Student: The site on bacterial ThiS, a thiamine biosynthesis protein, mixes nonpolar side chains, scattered charges and a glycine-tipped tail. How does a nanobody complement all three?

The target sequence is MNITINQQATELSDGATVADALAQLAPRPPFAVAINTVFVPKARYAEQALNDGDRLEVISPVTGG

The starting binder is DVQLVESGGGLVQPGGSLRLSCAASGFTDDNAALSWFRQAPGKEREFIGAIRWRSGTAYYADSEKGRFTISRDNSKNTLYLQMNSLRPEDTAVYYCAAASDILYLLEGEPDYWGQGTLVTVSS

Folding the sequences together gives this model.
């Protein structure tokens, strides 16, 4: 299946969860995750399935200054 | 010296709608986010959602079931919460909050809080 992670096209195996996407991205904590602008609690990462075309955002602290 | 002033609270019947406003002043950070929280009597403060001020992109708590919409008007420096299909359990003090990073809002640790506006949903 194909999703976007932080607007970058990403291919995952069918049946992939939020936890699977995070394992591939390996973001540094702390972060939050949203699917289609709805936050996903950490407790649900392993069970939250992703669907083809989902927009996943991994939100980290901004250190641009 | 950010100041947040909520308004628009009041008594509304179940099934009704209400629009809350939060006037923000002193707000200059390009990465800032604003959000709505609520606290029902005897309950913990609950995150509703947040909006990145610059982009206008709103994010919602998982527990939010699509009845509430967050928006902002840059020209008036105002954050809005549109609440539809209100239920008695939505009775709470609603707070505007601001932070330099949206993650602080999710952790319930904003840099600034408003005074709150009371919404009562009752027949």
């Amino acid at each position: 299946m194909n999703i976007t992670i932080n607007q970058q096209a990403t291919e995952l195996s069918d049946g992939a969860t939020v936890a699977d996407a995070l394992a591939q991205l390996a973001p540094r904590p702390p972060f939050a995750v949203a699917i289609n602008t709805v936050f996903v609690p950490k407790a649900r990462y392993a069970e939250q399935a992703l669907n083809d075309g989902d927009r996943l955002e991994v939100i980290s602290p901004v250190t641009g200054g | 010296d950010v100041q947040l002033v909520e308004s628009g609270g009041g008594l509304v019947q179940p099934g009704g709608s209400l629009r809350l406003s939060c006037a923000a002043s002193g707000f200059t950070d390009d990465n800032a986010a604003l959000s709505w929280f609520r606290q029902a009597p005897g309950k913990e403060r609950e995150f509703i959602g947040a909006i990145r001020w610059r982009s206008g992109t709103a994010y919602y708590a998982d527990s939010e079931k699509g009845r509430f919409t967050i928006s902002r008007d840059n020209s008036k420096n105002t954050l809005y919460l549109q609440m539809n299909s209100l239920r008695p359990e939505d009775t709470a003090v609603y707070y505007c909050a601001a932070a330099s990073d949206i993650l602080y809002l999710l952790e319930g640790e904003p840099d600034y809080w408003g005074q709150g506006t009371l919404v009562t949903v009752s027949s």

Tutor: All structures and outcomes here are computed, with no experimental confirmation. Numbering runs sequentially along each chain, not by an antibody scheme. Every round alters the binder, starting from the running best and comparing against it.

Student: In CDR2, Y59 lies against target A34, T37, F39, E57 and I59 and hydrogen-bonds to E57, while binder R52 grazes target I59. Tell me if R52F+Y59I compromises binding.

Tutor: Yes, predicted binding is compromised. No reliable pose emerges, but losing tyrosine's ring and hydroxyl is a plausible cause.

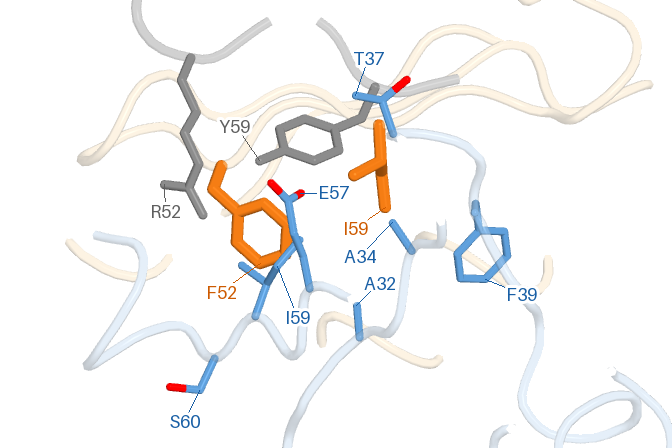
R52F+Y59I near target F39, E57 and I59, with old side chains gray, new ones orange and target residues blue. In every panel, a dashed line is a polar contact in that particular model; some don't hold up in repeat predictions, and the text doesn't count them.

Student: A58 brushes target T37, and D101 in CDR3 meets target P61 and hydrogen-bonds to the V62 backbone. Does A58Q+D101W outperform the running best?

Tutor: No, it is predicted to underperform badly. Its placement is uncertain; tryptophan may be too bulky beside the tail.

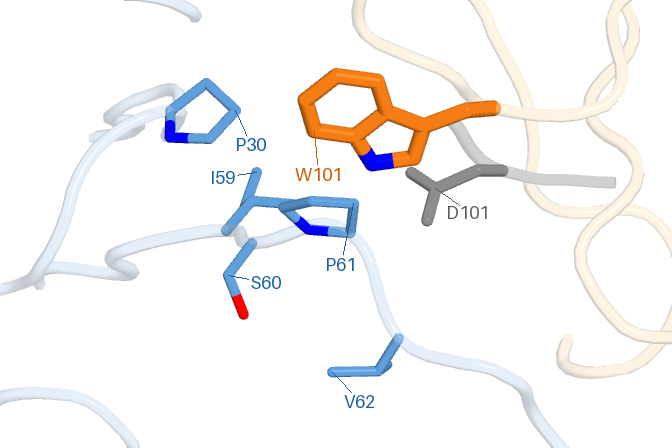
D101W beside target P61 and V62.

Student: Returning to the pair by target I59, does R52M+Y59P improve binding?

Tutor: No, a large predicted regression, without a dependable pose. Proline removes the aromatic ring and might distort neighboring binder Y60, which pairs backbone to backbone with target T37 and F39.

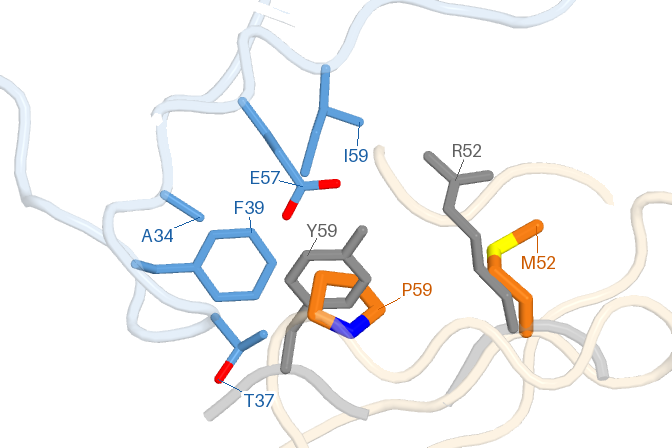
R52M+Y59P laid onto the earlier pose, near target T37, F39 and E57.

Student: D101 holds the target's tail, and I102 skims target F39 and I59. Would D101S+I102H mature affinity?

Tutor: No, predicted affinity erodes sharply. The geometry is unresolved, though polar histidine may suit those nonpolar neighbors poorly.

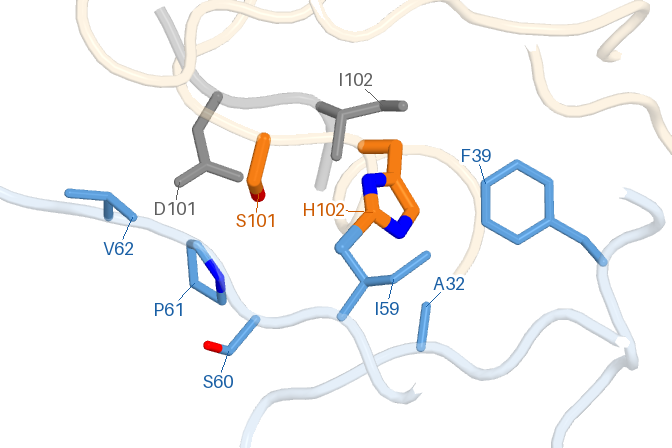
D101S+I102H near target F39, I59 and P61.

Student: Does R52I+Y59H, again replacing the tyrosine bonded to target E57, make a weaker binder?

Tutor: Yes, far weaker in the prediction, with no settled pose. Histidine's smaller ring probably cannot match tyrosine's reach, though position 52 changes too.

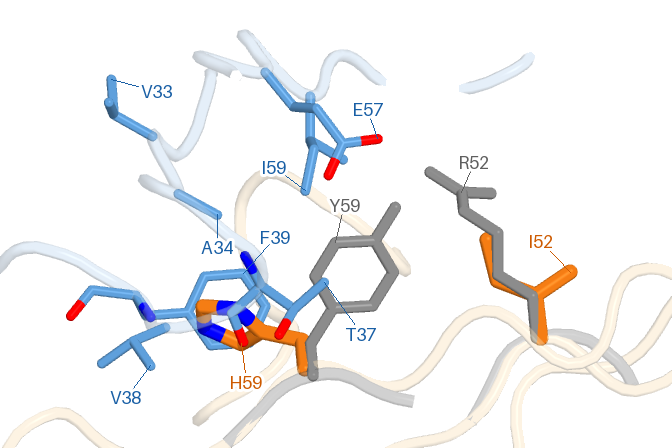
R52I+Y59H laid onto the earlier pose, near target A34, T37 and E57.

Student: Tell me if D101I+I102W, at the positions facing target P61 and F39 respectively, compromises binding.

Tutor: Yes, modelled binding suffers. Without a trustworthy pose, contacts cannot explain why.

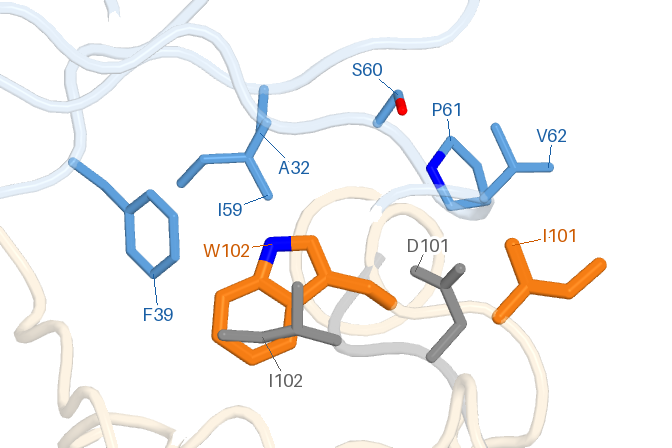
D101I+I102W near target F39, I59 and P61.

Student: Does A58P+D101S, changing the light touch on target T37 and the bond to target V62, outperform the running best?

Tutor: No, predicted performance is on par, so the starting design stays. P58 still brushes target T37, while S101 hydrogen-bonds to the target backbone at G65 and binder R52 does so at G64. These bonds may offset the lost one.

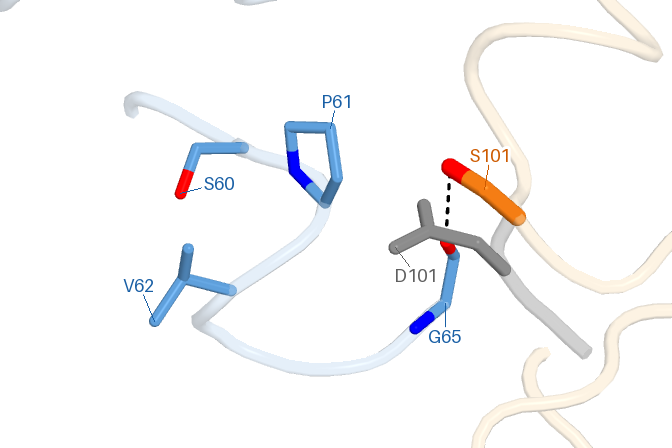
D101S near target P61, V62 and G65.

Student: In CDR3, L103 nestles among target P30, F31, A32, S60 and P61, and L106 rests on target F39. Is L103N+L106Y an improvement?

Tutor: No, a predicted regression, with uncertain docking. Burying asparagine's amide among largely nonpolar groups could be costly.

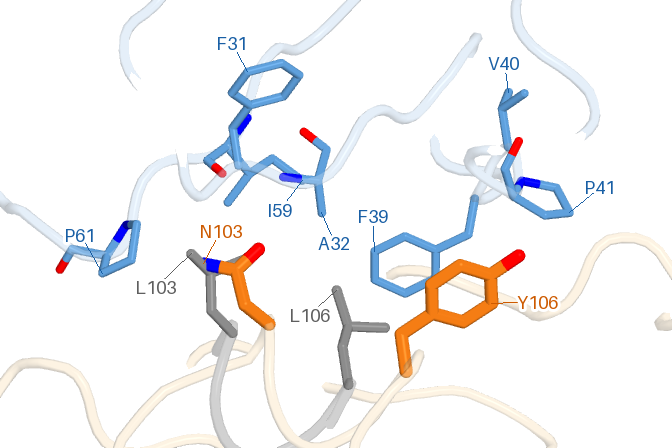
L103N+L106Y near target F31, A32 and F39.

Student: L106 touches only target F39, and E107 has no steady partner. Would L106F+E107M mature affinity?

Tutor: Yes, predicted affinity matures, and this becomes the running best. F106 spans target A32, F39 and I59, while M107 makes no consistent contact. The broader ring probably covers this patch better, though removing glutamate's charge might also contribute.

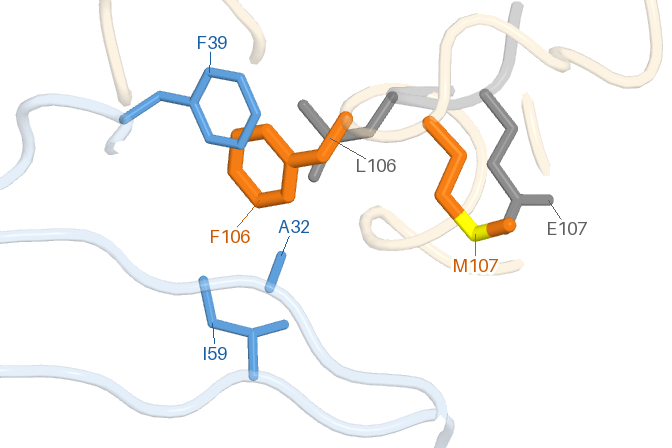
L106F+E107M with target A32, F39 and I59.

Student: T57 in CDR2 lacks a stable contact, and D101 still bonds to target V62. Does T57R+D101S weaken binding?

Tutor: No, it is predicted to be stronger, and both substitutions carry forward. R57 forms a salt bridge with target E57, despite the like charge of target R55 nearby. S101 only grazes target S60 and P61, and binder Y104 now meets that proline. The bridge is a likely contributor, but it is not isolated.

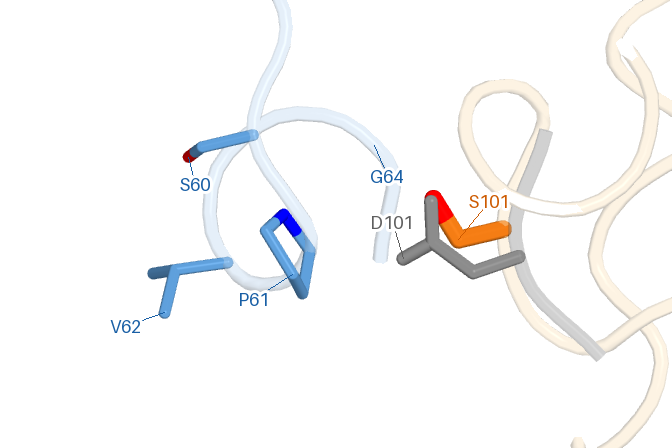
D101S near target S60, P61 and V62.

Student: L103 fills the space between target P30 and P61, and F106 covers target A32 and F39. Tell me if L103G+F106L compromises binding.

Tutor: Yes, severely, the prediction says. L106 keeps both partners, but G103 only skims target I59 and P61. Deleting a side chain probably leaves a cavity and loosens the loop.

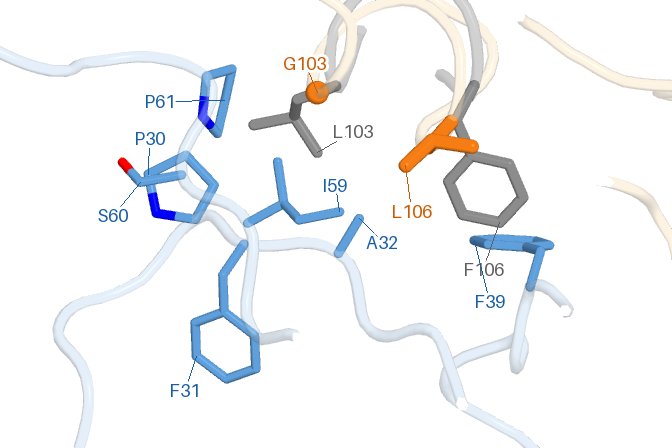
L103G+F106L near target P30, F31, F39 and P61.

Student: S101 lightly touches target S60 and P61, at the edge of L103's pocket. Does S101N+L103M outperform the running best?

Tutor: No, it is predicted to underperform. N101 gains a hydrogen bond to the target P61 backbone, but M103 loses target A32 and S60. Flexible methionine may fill this space less well than branched leucine.

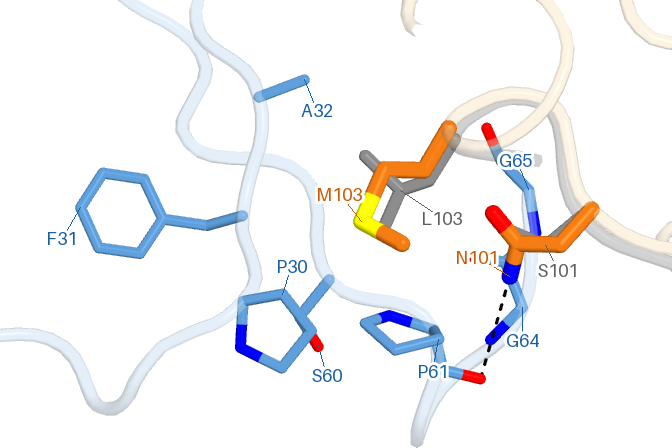
S101N+L103M near target P30, A32, S60 and P61.

Student: Y59 lies across the target's strands, bonded to E57, and F106 sits on target A32 and F39. Is Y59H+F106K an improvement?

Tutor: No, a large predicted regression with no credible pose. Histidine again accompanies a loss, and lysine would presumably bring charge onto a nonpolar patch.

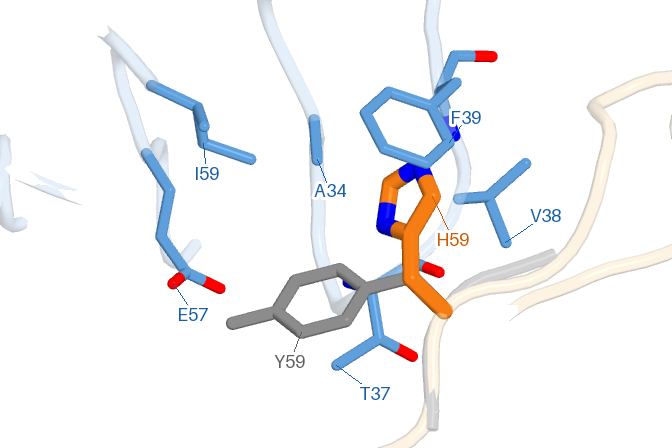
Y59H laid onto the earlier pose, near target T37, F39 and E57.

Student: R52 now forms a salt bridge with target E57, and L103 retains its five partners around target F31. Would R52F+L103F mature affinity?

Tutor: Yes, computed affinity rises, making this the running best. F103 keeps all five partners, F52 lies against target G64 and G65, and binder S55 hydrogen-bonds to the target G65 backbone. One ring may fill the pocket more fully, while the other exploits glycine's exposed backbone. R52F also appears in the first round's loss, so its value alone is unknown.

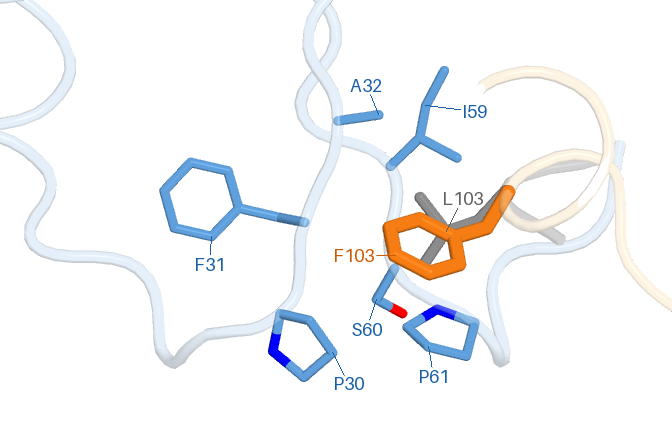
L103F among target P30, F31, A32, S60 and P61.

Student: S55 makes that bond to target G65, and F106 contacts target A32, F39 and I59. Does S55Y+F106Q make a weaker binder?

Tutor: Yes, it is modelled as far weaker. Y55 finds no steady partner, and Q106 keeps target A32 and F39 but loses I59. Both the missing bond and the more polar covering may matter.

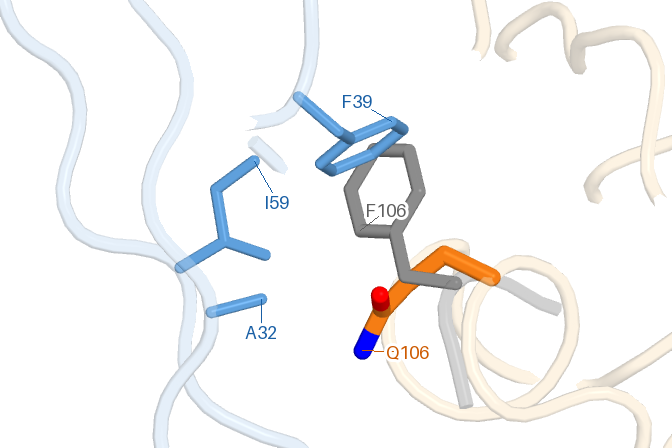
F106Q against target A32, F39 and I59.

Student: N31 in CDR1 touches target G64, and S101 now rests on target P61, bonding to its backbone. Tell me if N31L+S101W compromises binding.

Tutor: Yes, predicted binding falls steeply. L31 has no lasting contact. W101 reaches target P30 and P61, but binder F103 loses target S60 and P61, suggesting that the two rings compete for space.

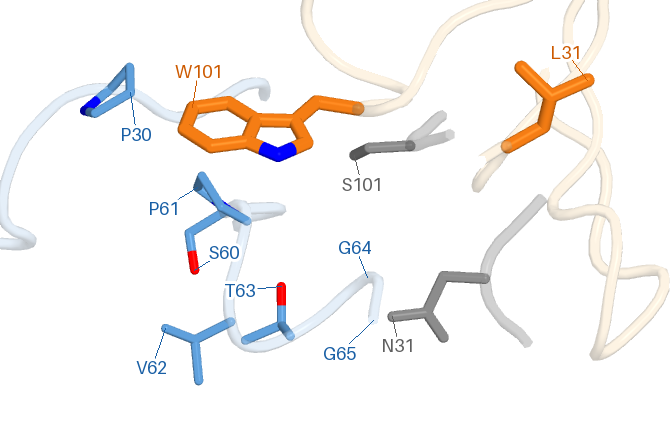
N31L+S101W near target P30, P61 and G64.

Student: R57 pairs with target E57, and S101 with the target P61 backbone. Does R57Y+S101R outperform the running best?

Tutor: No, it is predicted to fall far short, with no reliable pose. Tyrosine cannot keep the salt bridge, and arginine may crowd the tail.

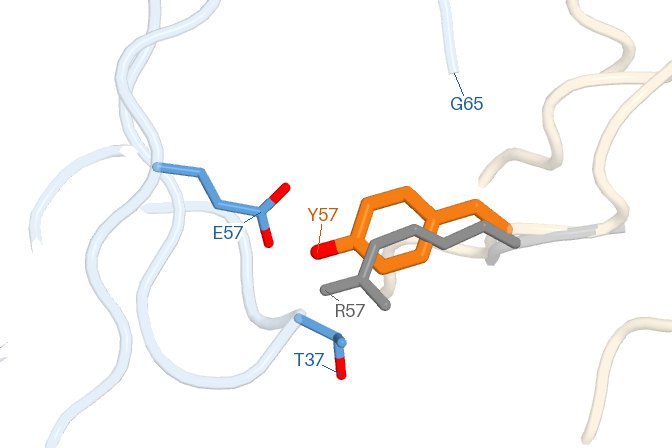
R57Y laid onto the earlier pose, near target T37, E57 and G65.

Student: Which design comes out best overall?

Tutor: The one carrying R52F+T57R+D101S+L103F+L106F+E107M, predicted to bind far better than the start, with a confidently modelled interface.

Its sequence is DVQLVESGGGLVQPGGSLRLSCAASGFTDDNAALSWFRQAPGKEREFIGAIFWRSGRAYYADSEKGRFTISRDNSKNTLYLQMNSLRPEDTAVYYCAAASSIFYLFMGEPDYWGQGTLVTVSS

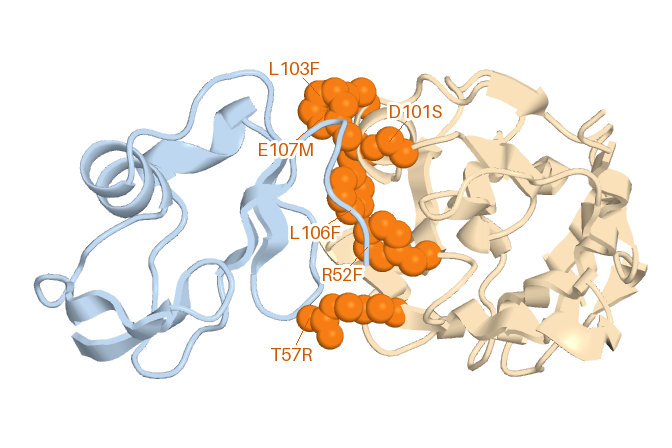
The final complex, with the target pale blue, the binder pale orange and side chains that differ from the start as orange spheres.

Student: What does this target want from a binder?

Tutor: The predictions favor an aromatic core: binder Y59 across the strands and bonded to target E57, F103 between target P30 and P61, and F106 over target A32, F39 and I59. At the rim, they favor R57 pairing with target E57, F52 against the tail, and small hydrogen-bonding serines at 55 and 101. The binder's unchanged framework adds F47 on target F39, backbone pairing through Y60, and a salt bridge from D62 to target R44.

They disfavor replacing binder Y59 or I102, putting glycine, asparagine or methionine at 103, polar or charged groups at 106, or bulk at 101. Because the substitutions come in pairs, each single-position preference remains an inference.